# Substitutions in a nanobody against a regulatory protein

The nanobody covers a mostly helical surface of its target, a regulatory protein, where nonpolar side chains lie among charged and polar ones.

Target sequence: MRTRTRPNQDIRDMLKDNGLTQWDLCKALELSEMTLYRRLRDELPEDQKQEYMKVIERLITLNA

Starting nanobody: QVQLQESGGGLVQAGGSLRLSCVASGRTSSLDSRVWFRQAPGKERKFVAAILGGYTRYAESVKGRFTISRDNAKNTVHLQMNSLKPEDTAVYYCHSEGLYSYDTYWGKGTQVTVSS

A model of the two together, with the target as the first chain:
């Protein structure tokens, strides 16, 4: 349990720390910004979180 | 498990256009990245453009002239090359990396020659 964080803070930090935006993630996942916002509002189940993390890792590679 | 085949290269005069295709066969996913690289004689292979889902990225030297796009129904990625310059002359390679398998694949390349 985190002491002071928004849901999915790990995903949010990973994007920010690598110069990526939620918009970049939306484009890769082919989701609207509103859909991604709603999905990140509550902590994702671990299996879905790992899928998002893999996509972000690939974006980091492509953006490098 | 994945095979990539480029096509669409050739000889064109400066200012002209070409459209490259990279067809993937085998076990593919829409979340596999597809990247175009190019290599001029005696030089390093350089990034040109990438697509992952709806995300696209371009090398600065080709922005506004080249467009990468994807046709998922045919497992094909295209590179539309407009306003071609002699410095675009190179062998163009298609590259893919699987999201889940981490395997990487390269095509054999297609020659693009731009004459002045």
């Amino acid at each position: 349990m985190r002491t002071r964080t928004r849901p999915n803070q790990d995903i949010r930090d990973m994007l920010k720390d690598n110069g990526l935006t939620q918009w970049d993630l939306c484009k890769a996942l082919e989701l609207s910004e509103m859909t991604l916002y709603r999905r990140l509002r509550d902590e994702l189940p671990e299996d879905q979180k790992q899928e998002y993390m893999k996509v972000i890792e690939r974006l980091i590679t492509l953006n490098a | 498990q994945v095979q990539l085949q480029e096509s669409g290269g050739g000889l064109v005069q400066a200012g002209g256009s070409l459209r490259l295709s990279c067809v993937a066969s085998g076990r593919t996913s829409s979340l596999d990245s597809r990247v175009w690289f190019r290599q001029a004689p005696g030089k390093e292979r350089k990034f040109v453009a990438a697509i992952l889902g709806g995300y696209t990225r371009y090398a600065e030297s080709v922005k506004g002239r080249f467009t990468i796009s994807r046709d998922n129904a045919k497992n094909t990625v295209h590179l539309q090359m407009n306003s071609l310059k002699p410095e675009d002359t190179a062998v163009y390679y298609c590259h893919s990396e699987g999201l889940y398998s981490y395997d990487t694949y390269w095509g054999k390349g297609t020659q693009v020659t731009v004459s002045s």

Residues are numbered sequentially along each chain, not by an antibody scheme. All structures and binding effects described here are computed, and none is measured at the bench.

In the starting design, the binding loops CDR1 and CDR3 both meet target Arg58, which forms a salt bridge with binder Glu97. CDR2 lies across target Ala28, Leu59 and Leu62. Each new design is made from the running best and compared with it.

## S33P and G54W

Binder Ser33, in CDR1, rests against target Arg58 and Leu62, while Gly54, in CDR2, makes a backbone-to-backbone hydrogen bond with target Lys27. With proline and tryptophan in their places, computed binding goes up, and both substitutions enter the running best.

Pro33 keeps the Arg58 contact. Trp54 preserves the backbone bond and lays its ring against target Lys27, Glu30 and Leu31. Elsewhere, the binder gains contacts with target Glu51 and loses some with Arg58. The added ring surface may help, but neither substitution is tested alone.

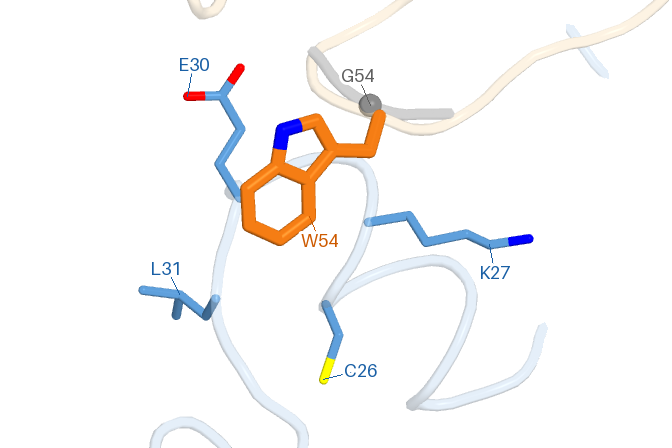
G54W beside target Lys27, Glu30 and Leu31, with the old side chain gray, the new one orange and the target's residues blue. Here and below, any dashes link polar atoms that lie close in one sampled model; the discussion ignores those that don't recur across predictions.

## Y55W

Binder Tyr55, in CDR2, lies against target Asp24, Lys27, Ala28, Leu59 and Leu62 and hydrogen-bonds to Asn63. Tryptophan raises computed binding, giving a new running best.

Trp55 covers the same residues, now packing against Asn63 and hydrogen-bonding to Asp24. Its broad ring and NH donor seem to suit a nonpolar patch with an acidic edge.

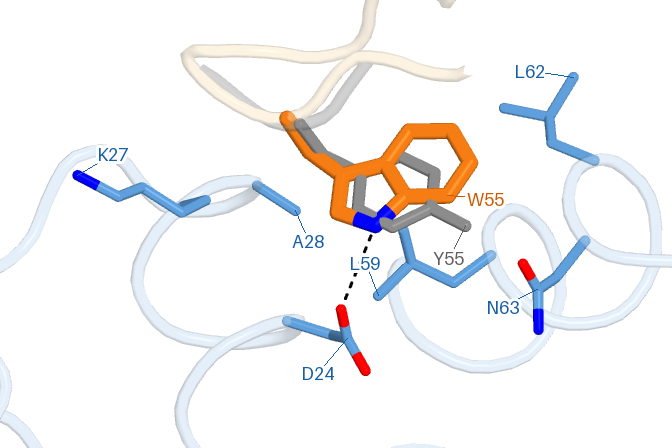
Y55W among target Asp24, Lys27, Ala28, Leu59, Leu62 and Asn63.

## V35F and G53I

Binder Val35, in CDR1, grazes target Leu62, and Gly53, in CDR2, just reaches target Lys27, Ala28 and Glu30. When both are enlarged, computed binding goes down sharply and the pair is dropped.

The complex cannot be modelled reliably, so new contacts are unknown. Crowding at either position is a plausible cause.

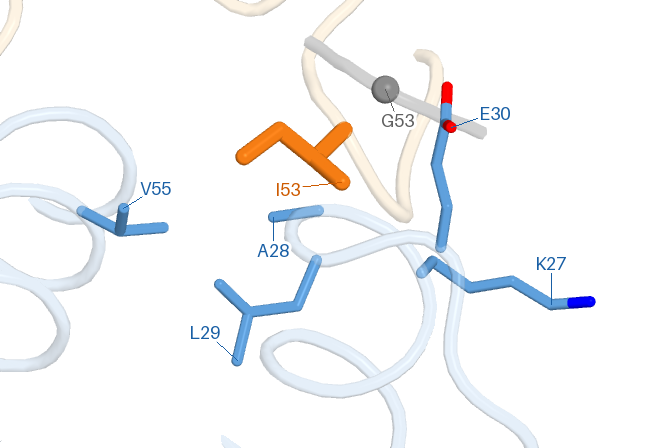
G53I, overlaid on the earlier design's pose, near target Lys27, Ala28, Leu29 and Glu30.

## L31I

Binder Leu31, in CDR1, rests on target Glu51. Isoleucine leaves computed binding about level, so leucine stays.

Ile31 only brushes target Ala28, suggesting that the Glu51 contact contributes little.

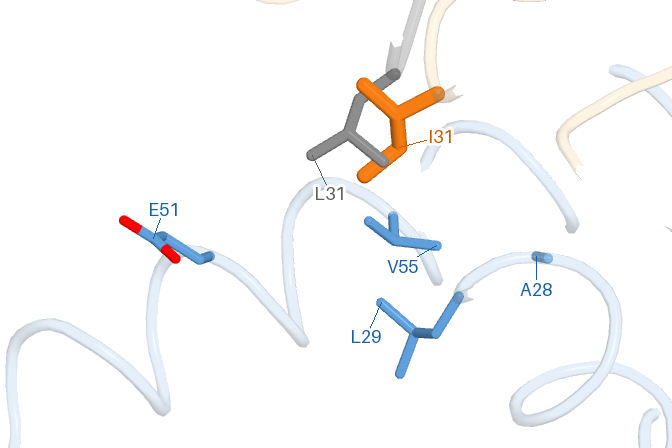
L31I with target Ala28, Leu29, Glu51 and Val55.

## L31G

Glycine removes the side chain that binder Leu31 sets against target Glu51. Again computed binding hardly moves, and the running best stands.

Gly31 makes no lasting contact, while binder Leu99 shifts from target Lys54 toward Arg58. Position 31 appears to bear little load.

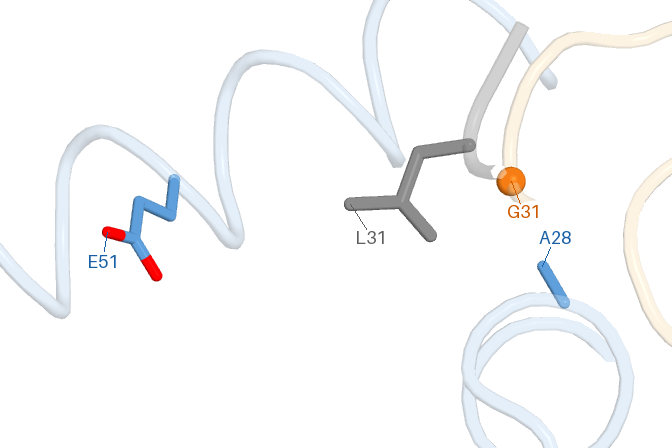
L31G near target Ala28 and Glu51.

## R57Q

Binder Arg57, in CDR2, hydrogen-bonds to the backbone of target Leu62 and Ala64 and leans on Asn63. With glutamine, computed binding goes down, and arginine is retained.

Gln57 bonds to Asn63 instead. Losing hold of the backbone at the end of the target's last helix may explain the decline.

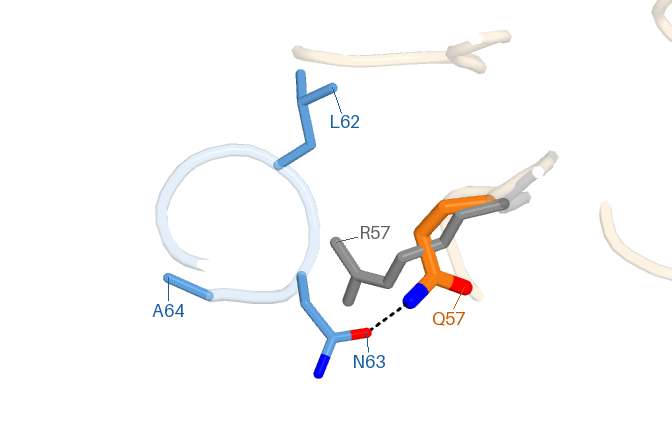
R57Q beside target Leu62, Asn63 and Ala64.

## A50W

Binder Ala50, in CDR2, sets its methyl group against target Leu62. Tryptophan brings computed binding down steeply and is not kept.

Trp50 contacts Leu62 and Asn63 and bonds to the Leu62 backbone, and binder Trp54 reaches target Trp23. However, binder Trp55 loses its packing on Leu62 and Asn63, and its Asp24 bond moves to that residue's backbone. The new ring probably displaces a well-seated neighbor.

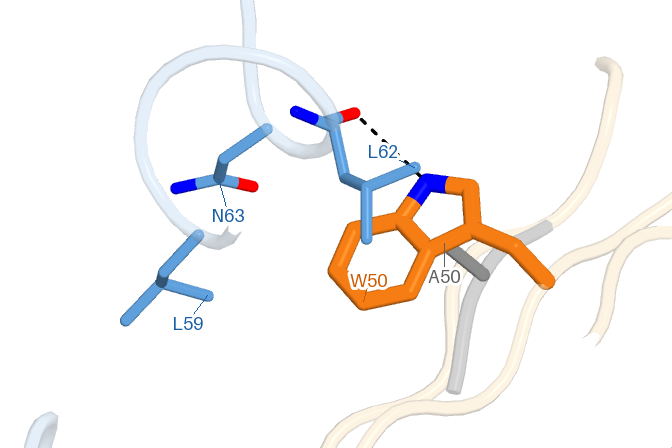
A50W with target Leu59, Leu62 and Asn63.

## G53K

This design puts lysine at binder Gly53, which skims target Lys27, Ala28 and Glu30. Computed binding falls far below the running best, so glycine remains.

No dependable binding pose emerges. Although lysine could in principle pair with Glu30, the site may lack room for it, or the loop may need glycine's backbone flexibility.

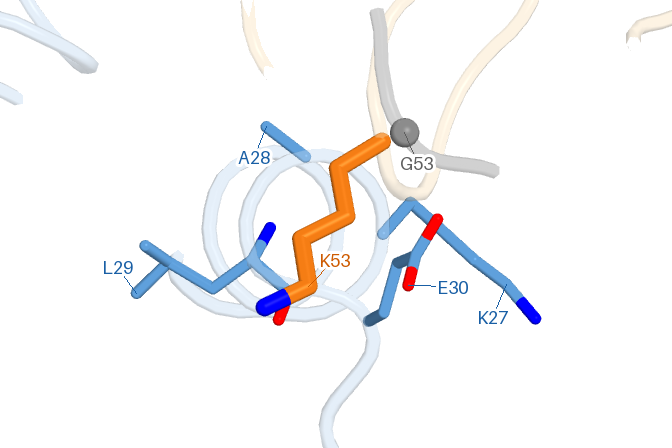
G53K, overlaid on the earlier design's pose, near target Lys27, Ala28, Leu29 and Glu30.

## A50M

Methionine, slimmer and more flexible than tryptophan, replaces binder Ala50 against target Leu62. The design shows a large drop in computed binding and is set aside.

Met50 still touches Leu62, but binder Arg57 trades its bond to the Leu62 backbone for one to Asn63, and binder Glu97 loses its salt bridge with target Arg58. Both larger residues tried here disturb other contacts, which suggests a tight space.

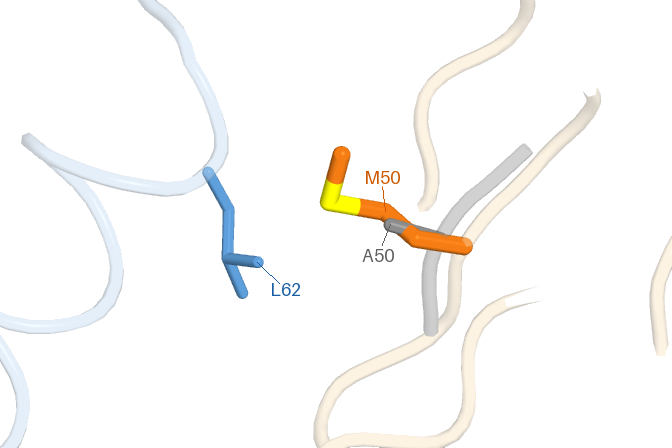
A50M against target Leu62.

## L99I and Y102V

In CDR3, binder Leu99 touches target Lys54 and bonds through its backbone to Arg58, while binder Tyr102 hydrogen-bonds to target Lys54 and Glu57. Substituting both leaves computed binding essentially unchanged, and neither is carried forward.

Ile99 lies against Lys54 and Val55, and Val102 has no stable contact. The lost hydrogen bonds may be worth little, or the effects may offset each other.

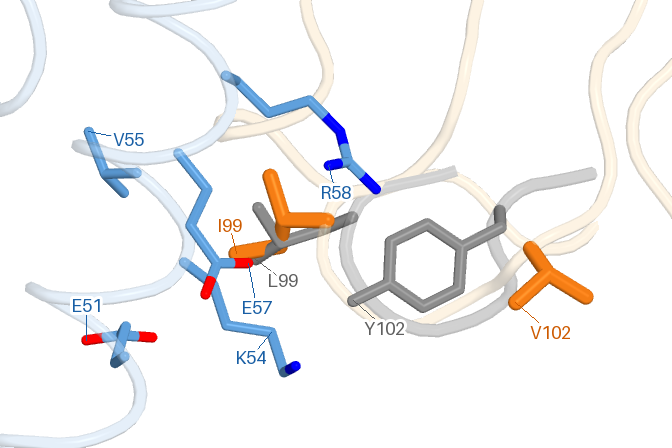
L99I and Y102V with target Glu51, Lys54, Val55, Glu57 and Arg58.

## W55Q

Binder Trp55 bonds to target Asp24 and spans the patch around Ala28, Leu59 and Leu62. Glutamine sends computed binding far down, so tryptophan stays.

The design yields no trustworthy pose. Glutamine can donate a hydrogen bond, but it probably cannot replace the ring's nonpolar surface.

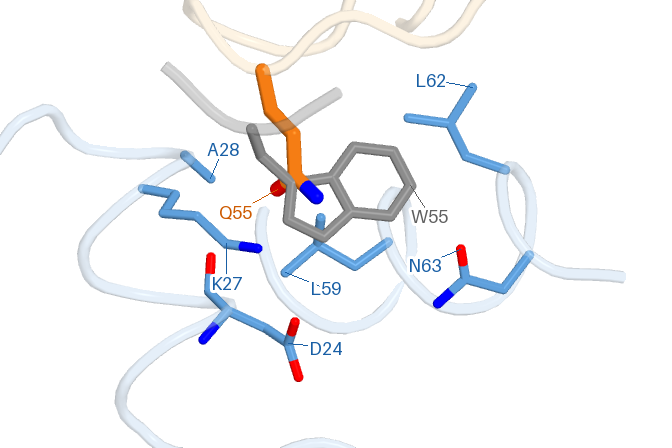
W55Q among target Asp24, Lys27, Ala28, Leu59, Leu62 and Asn63.

## W55F

Phenylalanine offers a smaller ring at binder Trp55, whose contacts run from target Asp24 across to Asn63. Computed binding goes down, though less than with glutamine, and the substitution is dropped.

Phe55 keeps most of the packing but lacks the Asp24 hydrogen bond and the Asn63 contact. An aromatic ring seems to secure the pose, with tryptophan's size and donor adding to it.

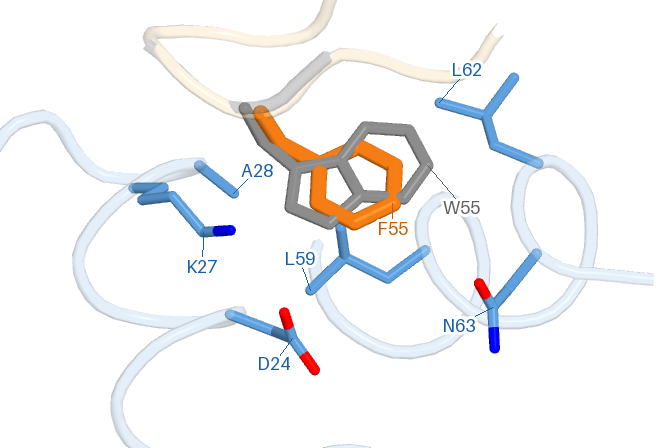
W55F among target Asp24, Lys27, Ala28, Leu59, Leu62 and Asn63.

## G53R

Arginine replaces binder Gly53, which lightly contacts target Lys27, Ala28 and Glu30. A steep fall in computed binding leaves the running best in place.

As in the other designs that give position 53 a side chain, the pose is uncertain, consistent with a need for glycine's small size or flexibility.

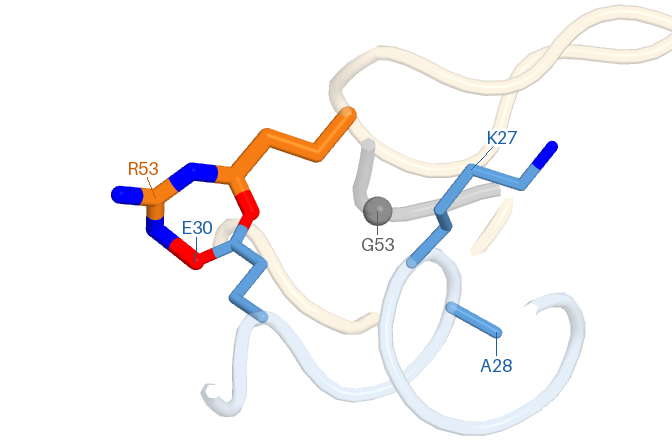
G53R near target Lys27, Ala28 and Glu30.

## L99R

Binder Leu99, with its side chain on target Lys54 and its backbone bonded to Arg58, becomes arginine. Computed binding holds about steady, and leucine is kept.

Arg99 retains the backbone bond without the Lys54 contact, and binder Glu97 no longer packs on Arg58. The Lys54 contact at this position appears dispensable.

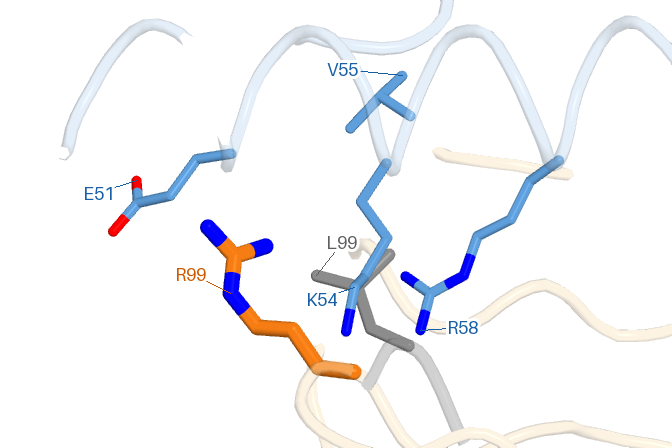
L99R with target Glu51, Lys54, Val55 and Arg58.

## L52I

Binder Leu52, in CDR2, sits on target Ala28, Leu59 and Leu62. With its isomer isoleucine, computed binding goes up, and this design becomes the running best.

Ile52 keeps those contacts and adds Arg58, though binder Glu97 stops packing on that residue. Binder Ser30 gains a hydrogen bond to target Glu30, and binder Leu31 and Val35 settle against target Leu29 and Leu62, respectively. Branching closer to the backbone may fit this patch better and help seat CDR1.

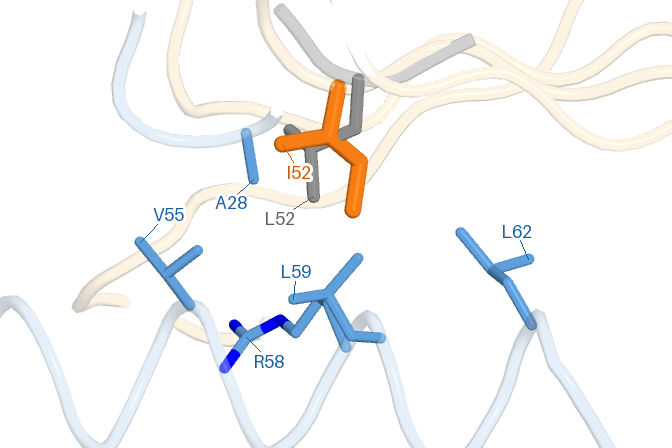
L52I with target Ala28, Val55, Arg58, Leu59 and Leu62.

## L99M

Binder Leu99 now touches target Lys54 and Val55 and keeps its backbone bond to Arg58. Methionine lowers computed binding and is not adopted.

Met99 also reaches target Glu51, and its backbone bonds to Lys54 instead. Binder Tyr100 loses its contacts with Glu51 and Lys54, and Tyr102 its bond to Lys54. Since position 99 tolerates other side chains, this wider rearrangement of CDR3 is the likelier cause.

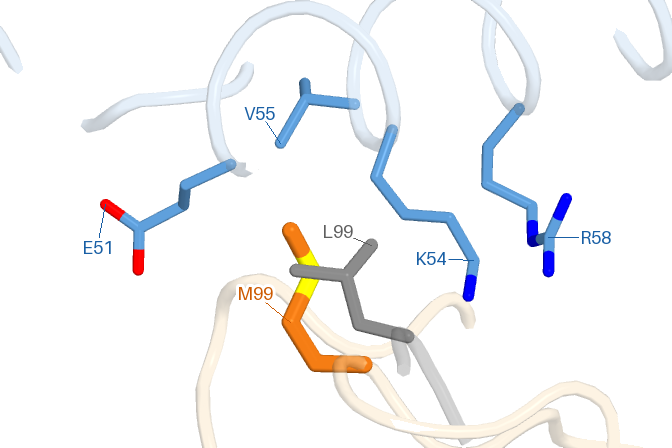
L99M with target Glu51, Lys54, Val55 and Arg58.

## R57N

Asparagine replaces binder Arg57, which bonds to the backbone of target Leu62 and Ala64 and touches Asn63. Computed binding stays much the same, so arginine remains.

Asn57 keeps only the Leu62 backbone bond, and binder framework residue Asn72 loses a bond to target Glu30. Glutamine, in an earlier background, lost the Leu62 bond and fared worse than arginine, so that bond may matter more than positive charge.

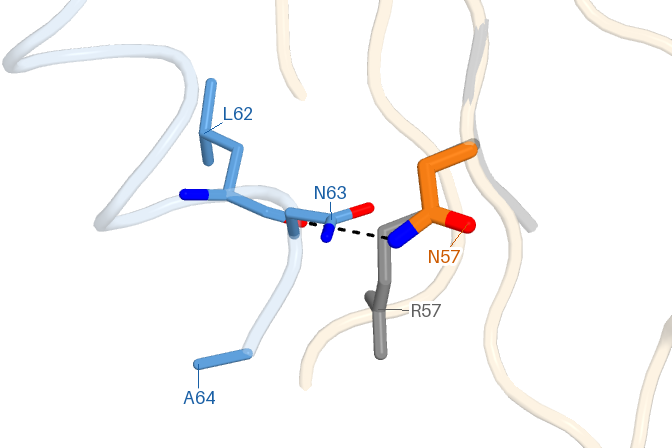
R57N beside target Leu62, Asn63 and Ala64.

## The resulting design

The best design overall carries S33P, L52I, G54W and Y55W. Its computed binding is far above that of the starting nanobody, and its interface is predicted with confidence.

Final nanobody: QVQLQESGGGLVQAGGSLRLSCVASGRTSSLDPRVWFRQAPGKERKFVAAIIGWWTRYAESVKGRFTISRDNAKNTVHLQMNSLKPEDTAVYYCHSEGLYSYDTYWGKGTQVTVSS

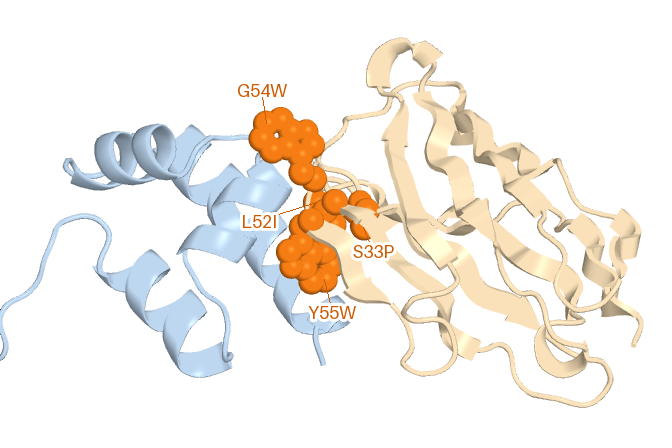
The whole final complex, with the target pale blue, the binder pale orange and side chains that differ from the start as orange spheres.

## What this target wants from a binder

The predictions favor an interface centered on CDR2, covering target Ala28, Leu59 and Leu62. Binder position 55 does best with tryptophan, a large ring that can also hydrogen-bond to target Asp24, and position 52 prefers isoleucine to leucine. Pro33 and Trp54 are favored as a pair. Position 57 appears to need a donor that bonds to the target's Leu62 backbone, as arginine and asparagine do.

In CDR3, the best design holds target Arg58 through the Glu97 salt bridge and backbone bonds from Gly98 and Leu99. Binder position 31 is tolerant, and so is position 99, apart from methionine.

The predictions argue against enlarging binder Ala50 or Gly53, and against removing the aromatic ring at position 55. Even where a bulkier residue adds contacts of its own, it can cost its neighbors more valuable ones.